# A helical minibinder against a GspH domain protein

The binder covers a surface formed by one face of a helix and the neighbouring loops and strands of a general secretion pathway GspH domain-containing protein from Candidatus Falkowbacteria. The helix runs from basic residues to glutamines and a valine, while the loops and strands offer tyrosines and exposed backbone.

Target sequence: MAVITIPALRHYEPSIKLKAESRQLVSDLRYAQQLTVTEQKTHYVEIDLIGKRYLVVKQENPSSPLKTVGLTEGINWQSVTGFDNNRVVFNSYGAVSQAGQIIIVNDQGNTYTINVKPSGYVQLQQ

Starting binder: DDDDDDESEEERRNRRREIVFNIQLVNRQLNAIEAAEGIIDPKVAEEEKATLKEDHDLMIQELRAQ

Here is the predicted structure of the unmutated complex.
């Protein structure tokens, strides 16, 4: 039984995974924002630098995160700046308490930057 | 986005909807500041409105690029 491997795809696999993880984090930030607006209850995304993960948390139930997402092997946090306690906190108008930036990196040194604007808009840049 | 050749039409439609949703949020945020006129320090209100208008312009620009 032969497994067909596409060598060119394996060469780009770390880039593809980084992009997918970045888009997932953006999607989860927007999810937390939407929940806050629709439920009128504070939600936040906490970036766990040491644990190499992030959590989507409803502030009134912090011991029971809505999502816990671990970063794929070979992907790491490069920096998280601007957010107290590394939490992106949305208010009932969908804005954030603090704007800031999240940079993720793979073993090849490629990065994606996630900018969280004061309005709560999440911009993905490479 | 600079990777749109490998993106499905559904993904592009979803991104447009997300941008529009955030434009609607920013408009509500601007309206909230306007409604608080006379209560909020005018300098603070103008600074916050300027920041939100910058975000709004960014989102319009990105929507047009879709």
């Amino acid at each position: 039984m032969a497994v067909i491997t596409i060598p060119a795809l394996r060469h780009y696999e770390p880039s593809i995974k980084l992009k997918a993880e970045s888009r997932q984090l953006v999607s989860d930030l927007r999810y937390a924002q939407q929940l806050t607006v629709t439920e009128q209850k504070t939600h936040y995304v906490e970036i766990d630098l040491i644990g190499k993960r992030y959590l989507v948390v409803k502030q009134e139930n912090p011991s029971s995160p809505l999502k816990t997402v671990g970063l794929t092997e070979g992907i790491n946090w490069q920096s998280v700046t601007g957010f107290d306690n590394n939490r992106v906190v949305f208010n009932s108008y969908g804005a954030v308490s603090q704007a800031g930036q999240i940079i993720i990196v793979n073993d090849q040194g490629n990065t994606y930057t996630i900018n969280v604007k004061p309005s709560g808009y999440v911009q993905l840049q490479q | 986005d600079d990777d749109d050749d490998d993106e499905s039409e559904e993904e592009r439609r979803n991104r447009r909807r997300e941008i529009v949703f955030n434009i609607q949020l920013v408009n509500r945020q601007l309206n909230a500041i306007e409604a608080a006129e006379g209560i909020i320090d005018p300098k603070v209100a103008e600074e916050e409105k300027a920041t939100l208008k910058e975000d709004h312009d960014l989102m319009i620009q990105e929507l047009r690029a879709q």

The binder's first helix lies across the target's Arg30, Gln33, Gln34 and Val37 and reaches the Tyr93 loop. Its second helix covers the target's Lys117 to Gln123, and its acidic N-terminal loop approaches the target's Lys19. All structures and binding outcomes here come from computation, not measurement. Each design makes one replacement in the working design, the best binder so far.

## The first helix and the acidic loop

Glu18Arg, in the first helix, is predicted to impair binding severely. Glu18 rests against the target's Arg30 and forms a salt bridge with it, whereas arginine finds no lasting partner. The bridge from the binder's Asp6 to the target's Lys19 also disappears. Facing a basic patch with a positive charge is the likely problem.

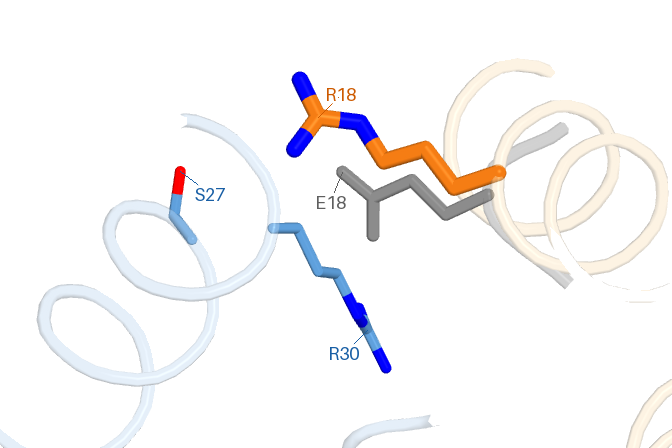
Glu18Arg beside target Ser27 and Arg30, with the old side chain gray, the new one orange and target residues blue. In every panel, a dashed line is a polar contact in that particular model; the text goes by what most predictions agree on, which may be fewer bonds.

With Val26Glu, the modelled interaction gets much weaker. Val26 only grazes the target's Ser119, yet the variant cannot be placed reliably on the target. Perhaps a longer, charged side chain is hard to accommodate so near that loop.

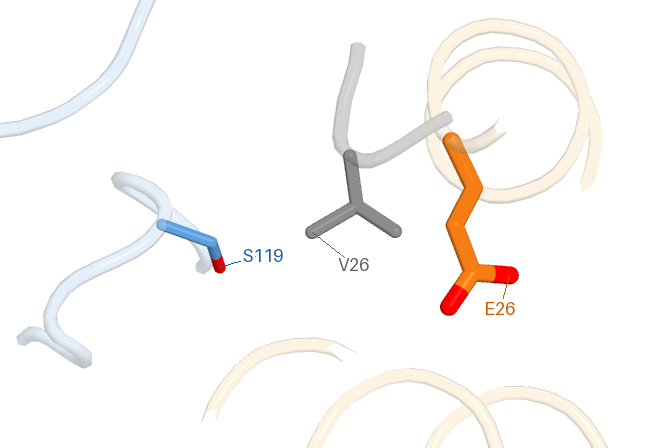
Val26Glu near target Ser119, with the variant laid onto the earlier pose.

Leu25Met is predicted to diminish binding. Leucine sits against the target's Gln33 and Val37; methionine keeps only Val37, while the binder's Phe21 picks up Gln33. The branched side chain may fit this patch better than the flexible one.

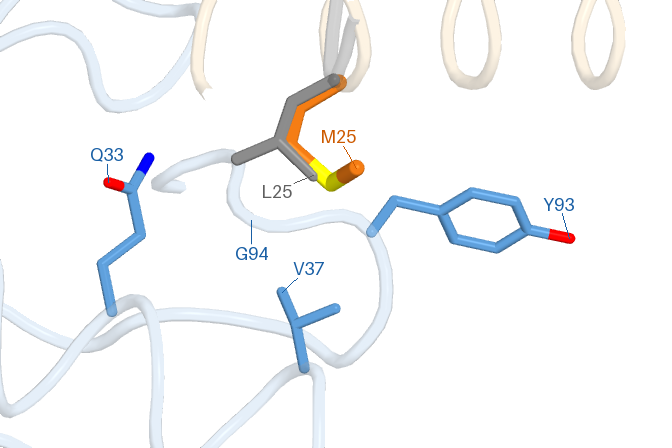
Leu25Met with target Gln33, Val37, Tyr93 and Gly94.

Asp2Phe, in the acidic loop, leaves predicted binding essentially unchanged. Neither residue holds a contact with the target. The binder's Asp6 loses its bridge to the target's Lys19, which suggests that this pairing matters little. The starting binder remains the working design.

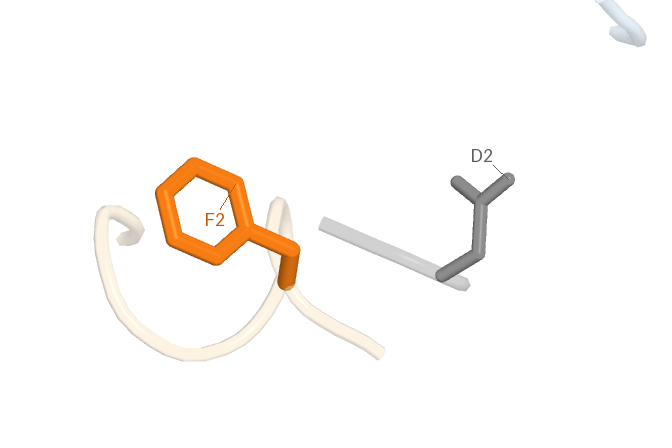
Asp2Phe, with the old binder laid onto the new pose and no target residue close enough to draw.

The modelled interface deteriorates sharply with Gln29Leu. Glutamine hydrogen-bonds to the backbone of the target's Tyr93 and Ser119 and lies against its Ala95 and Ser119. Leucine's side chain cannot make such bonds, which probably explains why no convincing pose emerges.

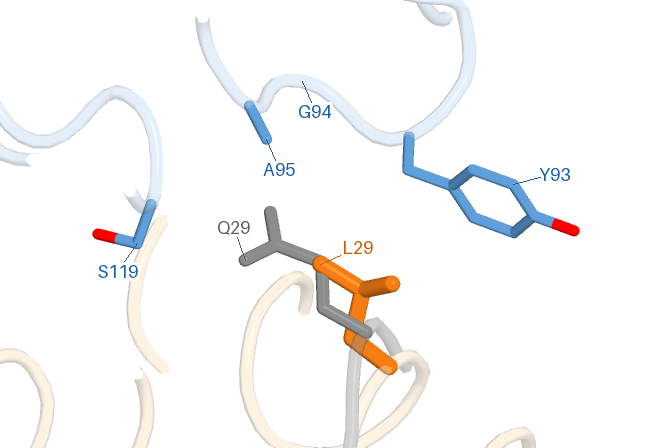
Gln29Leu among target Tyr93, Gly94, Ala95 and Ser119.

Leu25Asn makes the modelled interaction weaker. The binder adopts a different pose, with asparagine touching and hydrogen-bonding to the target's Arg30 instead of covering Gln33 and Val37. The new polar contact apparently does not repay the lost packing.

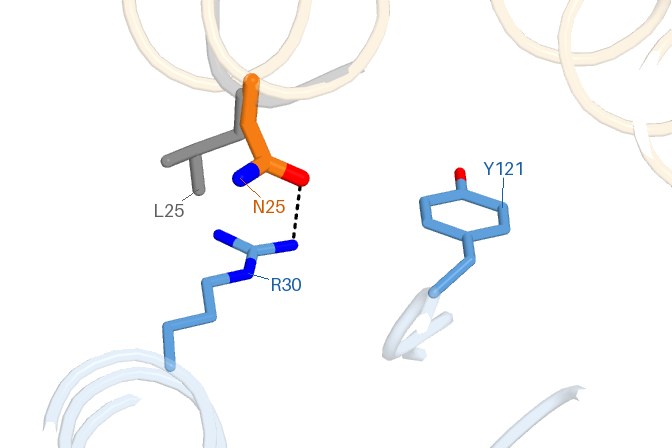
Leu25Asn with target Arg30 and Tyr121, the old binder laid onto the new pose.

Leu25Ala is predicted to diminish binding greatly, and the binder's placement becomes uncertain. A methyl group cannot span the target's Gln33 and Val37 as leucine does, and the starting binder seems to depend on that packing.

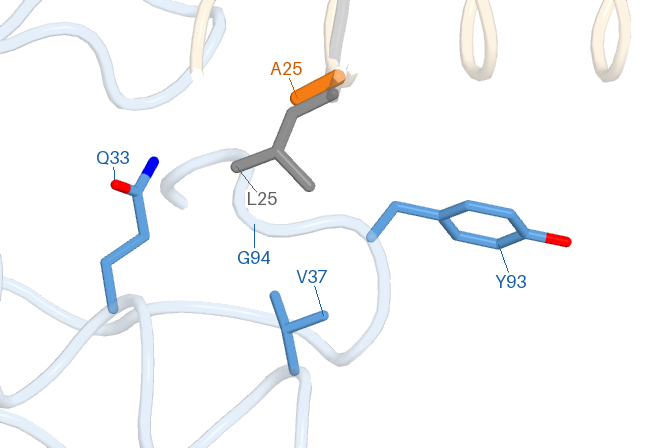
Leu25Ala laid onto the earlier pose, with target Gln33, Val37, Tyr93 and Gly94.

## Around the target's Ser119 and Tyr121

Met59Leu, in the second helix, is inferior by the score. Both side chains touch the target's Tyr121, but contacts shift elsewhere. The binder's Glu7 and Glu18 gain the target's Arg23 and Ser27, respectively, while the Asp6 bridge goes and the binder's Asn22 loses the target's Gln33 and Tyr121. Leucine's branching may disturb the arrangement around the tyrosine.

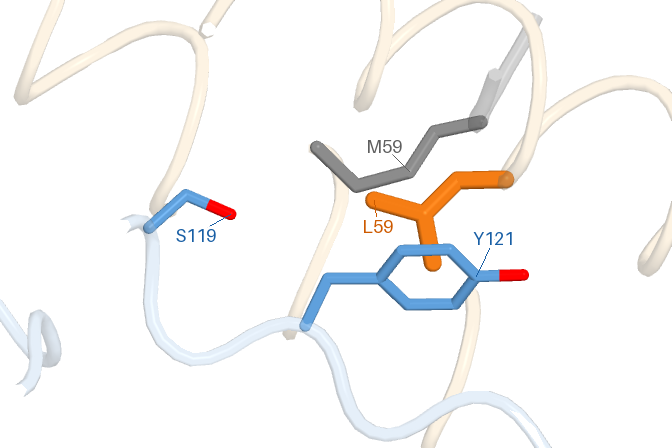
Met59Leu beside target Ser119 and Tyr121.

Met59Arg weakens the modelled interaction drastically. Where methionine lies against the target's Tyr121, arginine yields no dependable pose. Its length and charge are plausibly unwelcome in a spot with the target's Lys117 nearby.

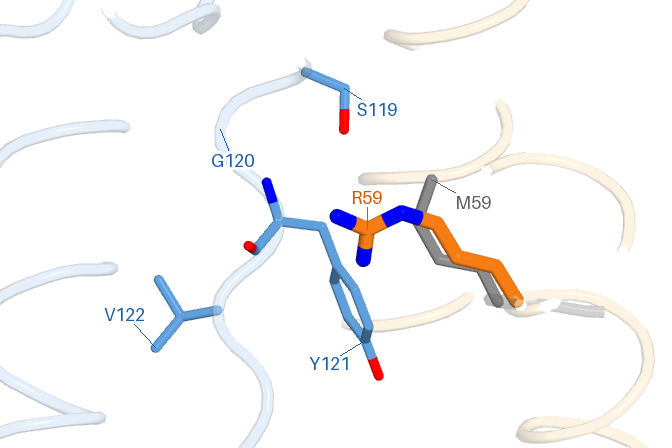
Met59Arg laid onto the earlier pose, with target Ser119, Gly120, Tyr121 and Val122.

Gln29Phe is predicted to impair binding heavily, leaving no well-defined complex. The ring adds bulk and cannot reproduce glutamine's hydrogen bonds to the target's Tyr93 and Ser119 backbone. Together with the leucine result, this suggests that hydrophobic packing is no substitute for the amide.

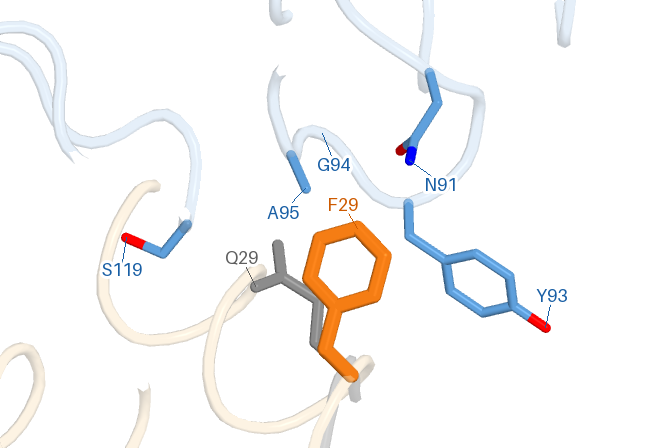
Gln29Phe laid onto the earlier pose, with target Asn91, Tyr93, Gly94, Ala95 and Ser119.

Asn22Gln, in the first helix, is predicted to boost binding. Asparagine hydrogen-bonds to the target's Gln33 and touches its Tyr121. Glutamine keeps both, leans on the target's Arg30, and adds hydrogen bonds to Arg30 and the Gly120 backbone. One extra methylene seems to let the amide link the target's helix to the loop opposite.

Elsewhere, the binder's Glu7 forms a salt bridge with the target's Arg23, and Glu18 touches and hydrogen-bonds to the target's Ser27. The binder's Asp6 and Glu62 lose their bonds to the target's Lys19 and Gln123. This becomes the working design.

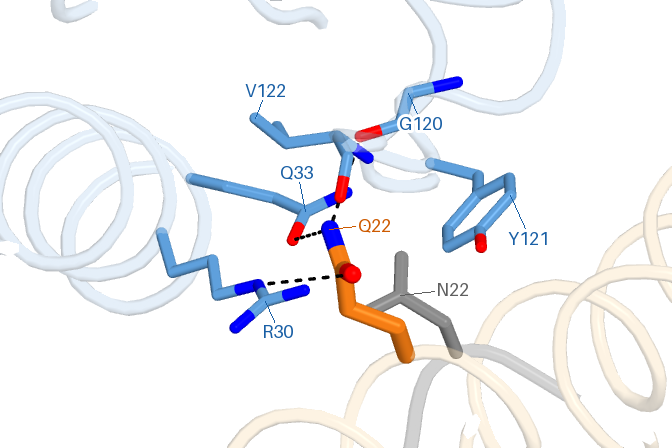
Asn22Gln among target Arg30, Gln33, Gly120, Tyr121 and Val122.

## The flanks of the interface

Phe21Leu, made with Gln22 in place, leaves the modelled interaction about as strong. In the working design, phenylalanine touches the target's Gln34 and Val37; leucine reaches only Gln34. The ring's extra reach appears dispensable, but the replacement is not carried forward.

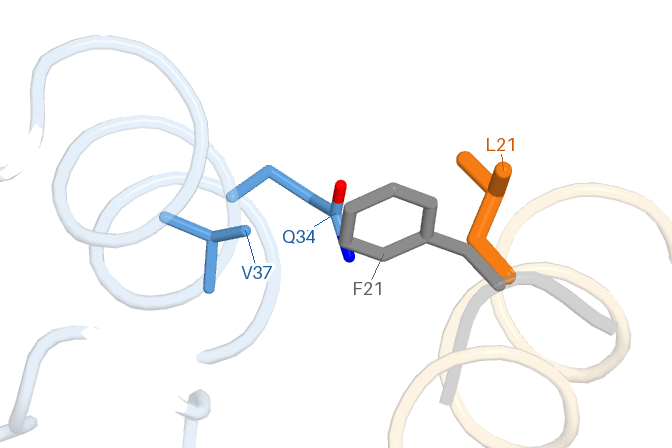
Phe21Leu beside target Gln34 and Val37.

With Leu52Ser, in the second helix, the modelled interface deteriorates badly. Leucine rests on the target's Ser119, and the serine variant has no trustworthy placement. A small polar residue probably removes packing there, and may also support the binder's own helix less well.

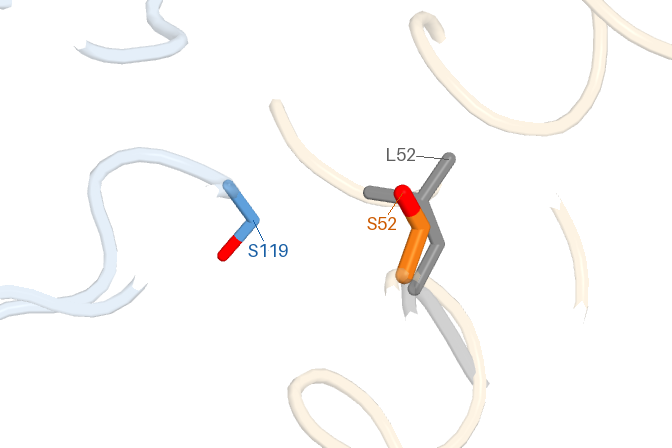
Leu52Ser near target Ser119, with the variant laid onto the earlier pose.

Glu7Ala, in the acidic loop, is predicted to impair binding. The salt bridge to the target's Arg23 goes, and alanine makes no stable contact. The binder's Glu18 also loses the target's Ser27, while the binder's Arg15 now lies near the target's Arg30 instead of Arg23. A new contact between the binder's Gln29 and the target's Ala95 does not compensate. Glu7 may help hold this end against the basic helix.

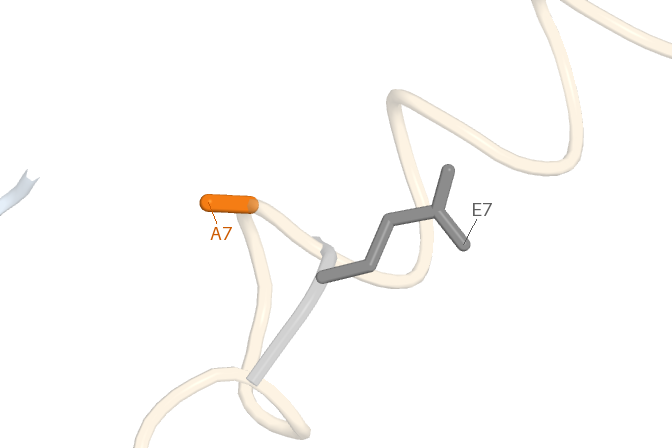
Glu7Ala, with the old binder laid onto the new pose and no target residue within drawing range.

The modelled interaction gets weaker with Leu52Gln. Glutamine touches the target's Ser119 just as leucine does, so the contacts alone do not explain the loss. Since it costs less than serine, both size and hydrophobic character probably count here.

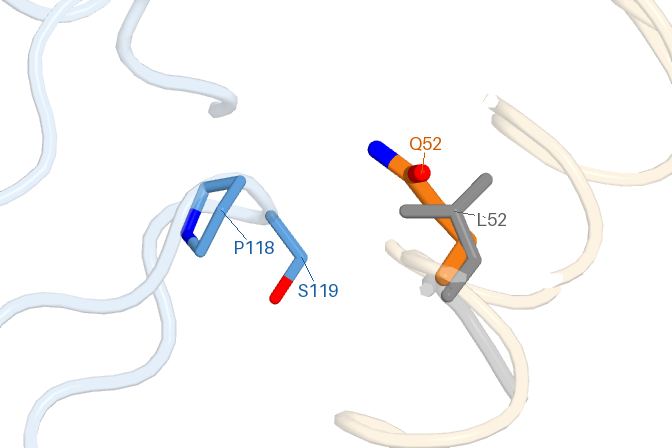
Leu52Gln beside target Pro118 and Ser119.

## Packing at the target's Tyr121 and Val37

Met59Ala is predicted to improve binding. Alanine still touches the target's Tyr121 and no other change in contacts stands out, so the cause is unclear. A small, helix-favoring residue may let the second helix settle more comfortably than methionine, leucine or arginine does, although the latter two were tried only alongside Asn22. Ala59 joins Gln22 in the working design.

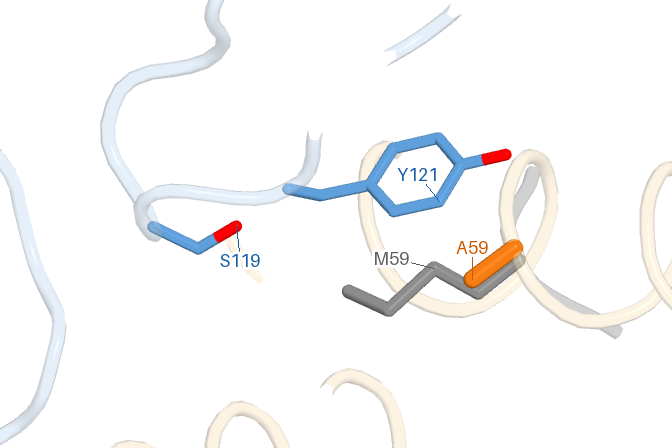
Met59Ala beside target Ser119 and Tyr121.

Leu25Ala, repeated in this background, makes no appreciable difference to predicted binding. Alanine gives up leucine's packing against the target's Gln33 and Val37 and merely brushes Gln33 and Tyr93. Meanwhile, the binder's Phe21 reaches the target's Val37, Gln29 meets the target's Ala95, and Leu58 gains a backbone hydrogen bond to the target's Tyr121. The binder's Asp5 loses a bridge to the target's Arg23.

The same replacement is very costly in the starting binder, so Gln22 and Ala59 seem to make the interface more tolerant, though their separate roles are untested. The working design keeps Leu25.

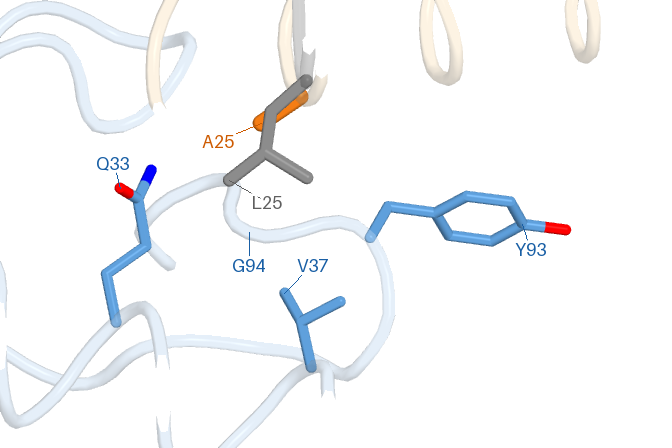
Leu25Ala with target Gln33, Val37, Tyr93 and Gly94.

## The whole interface

The best design overall carries Asn22Gln and Met59Ala. Its interface is modelled with confidence, and its predicted binding is far better than that of the starting binder.

Final binder: DDDDDDESEEERRNRRREIVFQIQLVNRQLNAIEAAEGIIDPKVAEEEKATLKEDHDLAIQELRAQ

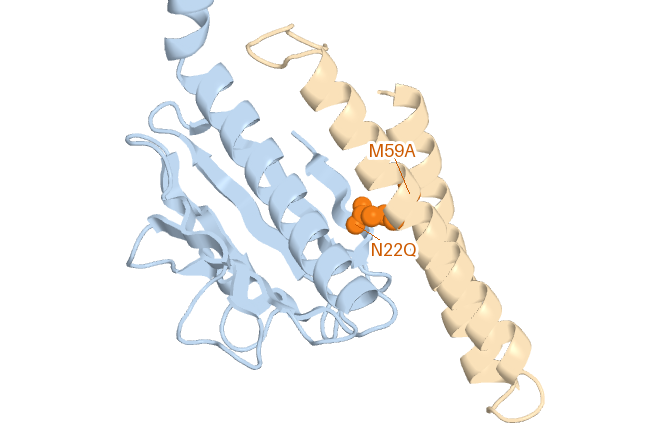
The final complex, with the target pale blue, the binder pale orange and the Asn22Gln and Met59Ala side chains as orange spheres.

The predictions favor amides that reach the target's exposed backbone. The binder's Gln22 hydrogen-bonds to the target's Arg30 and Gln33 and, in the final model, the backbone of Gly120 and Val122. The binder's Gln29 ties together the target's Tyr93 and Ser119 loops. Along the basic helix, the predictions favor acids, with the binder's Glu18 facing the target's Arg30 and Glu7 facing its Arg23.

For packing, the preferred binder residues are leucine at 52, against the target's Ser119, and alanine at 59, against its Tyr121. Nothing tried surpasses leucine at 25, although the improved interface tolerates alanine, and position 21 accepts phenylalanine or leucine. The predictions argue against arginine at 18 or 59, glutamate at 26, hydrophobic replacements at 29, and polar residues at 25 or 52.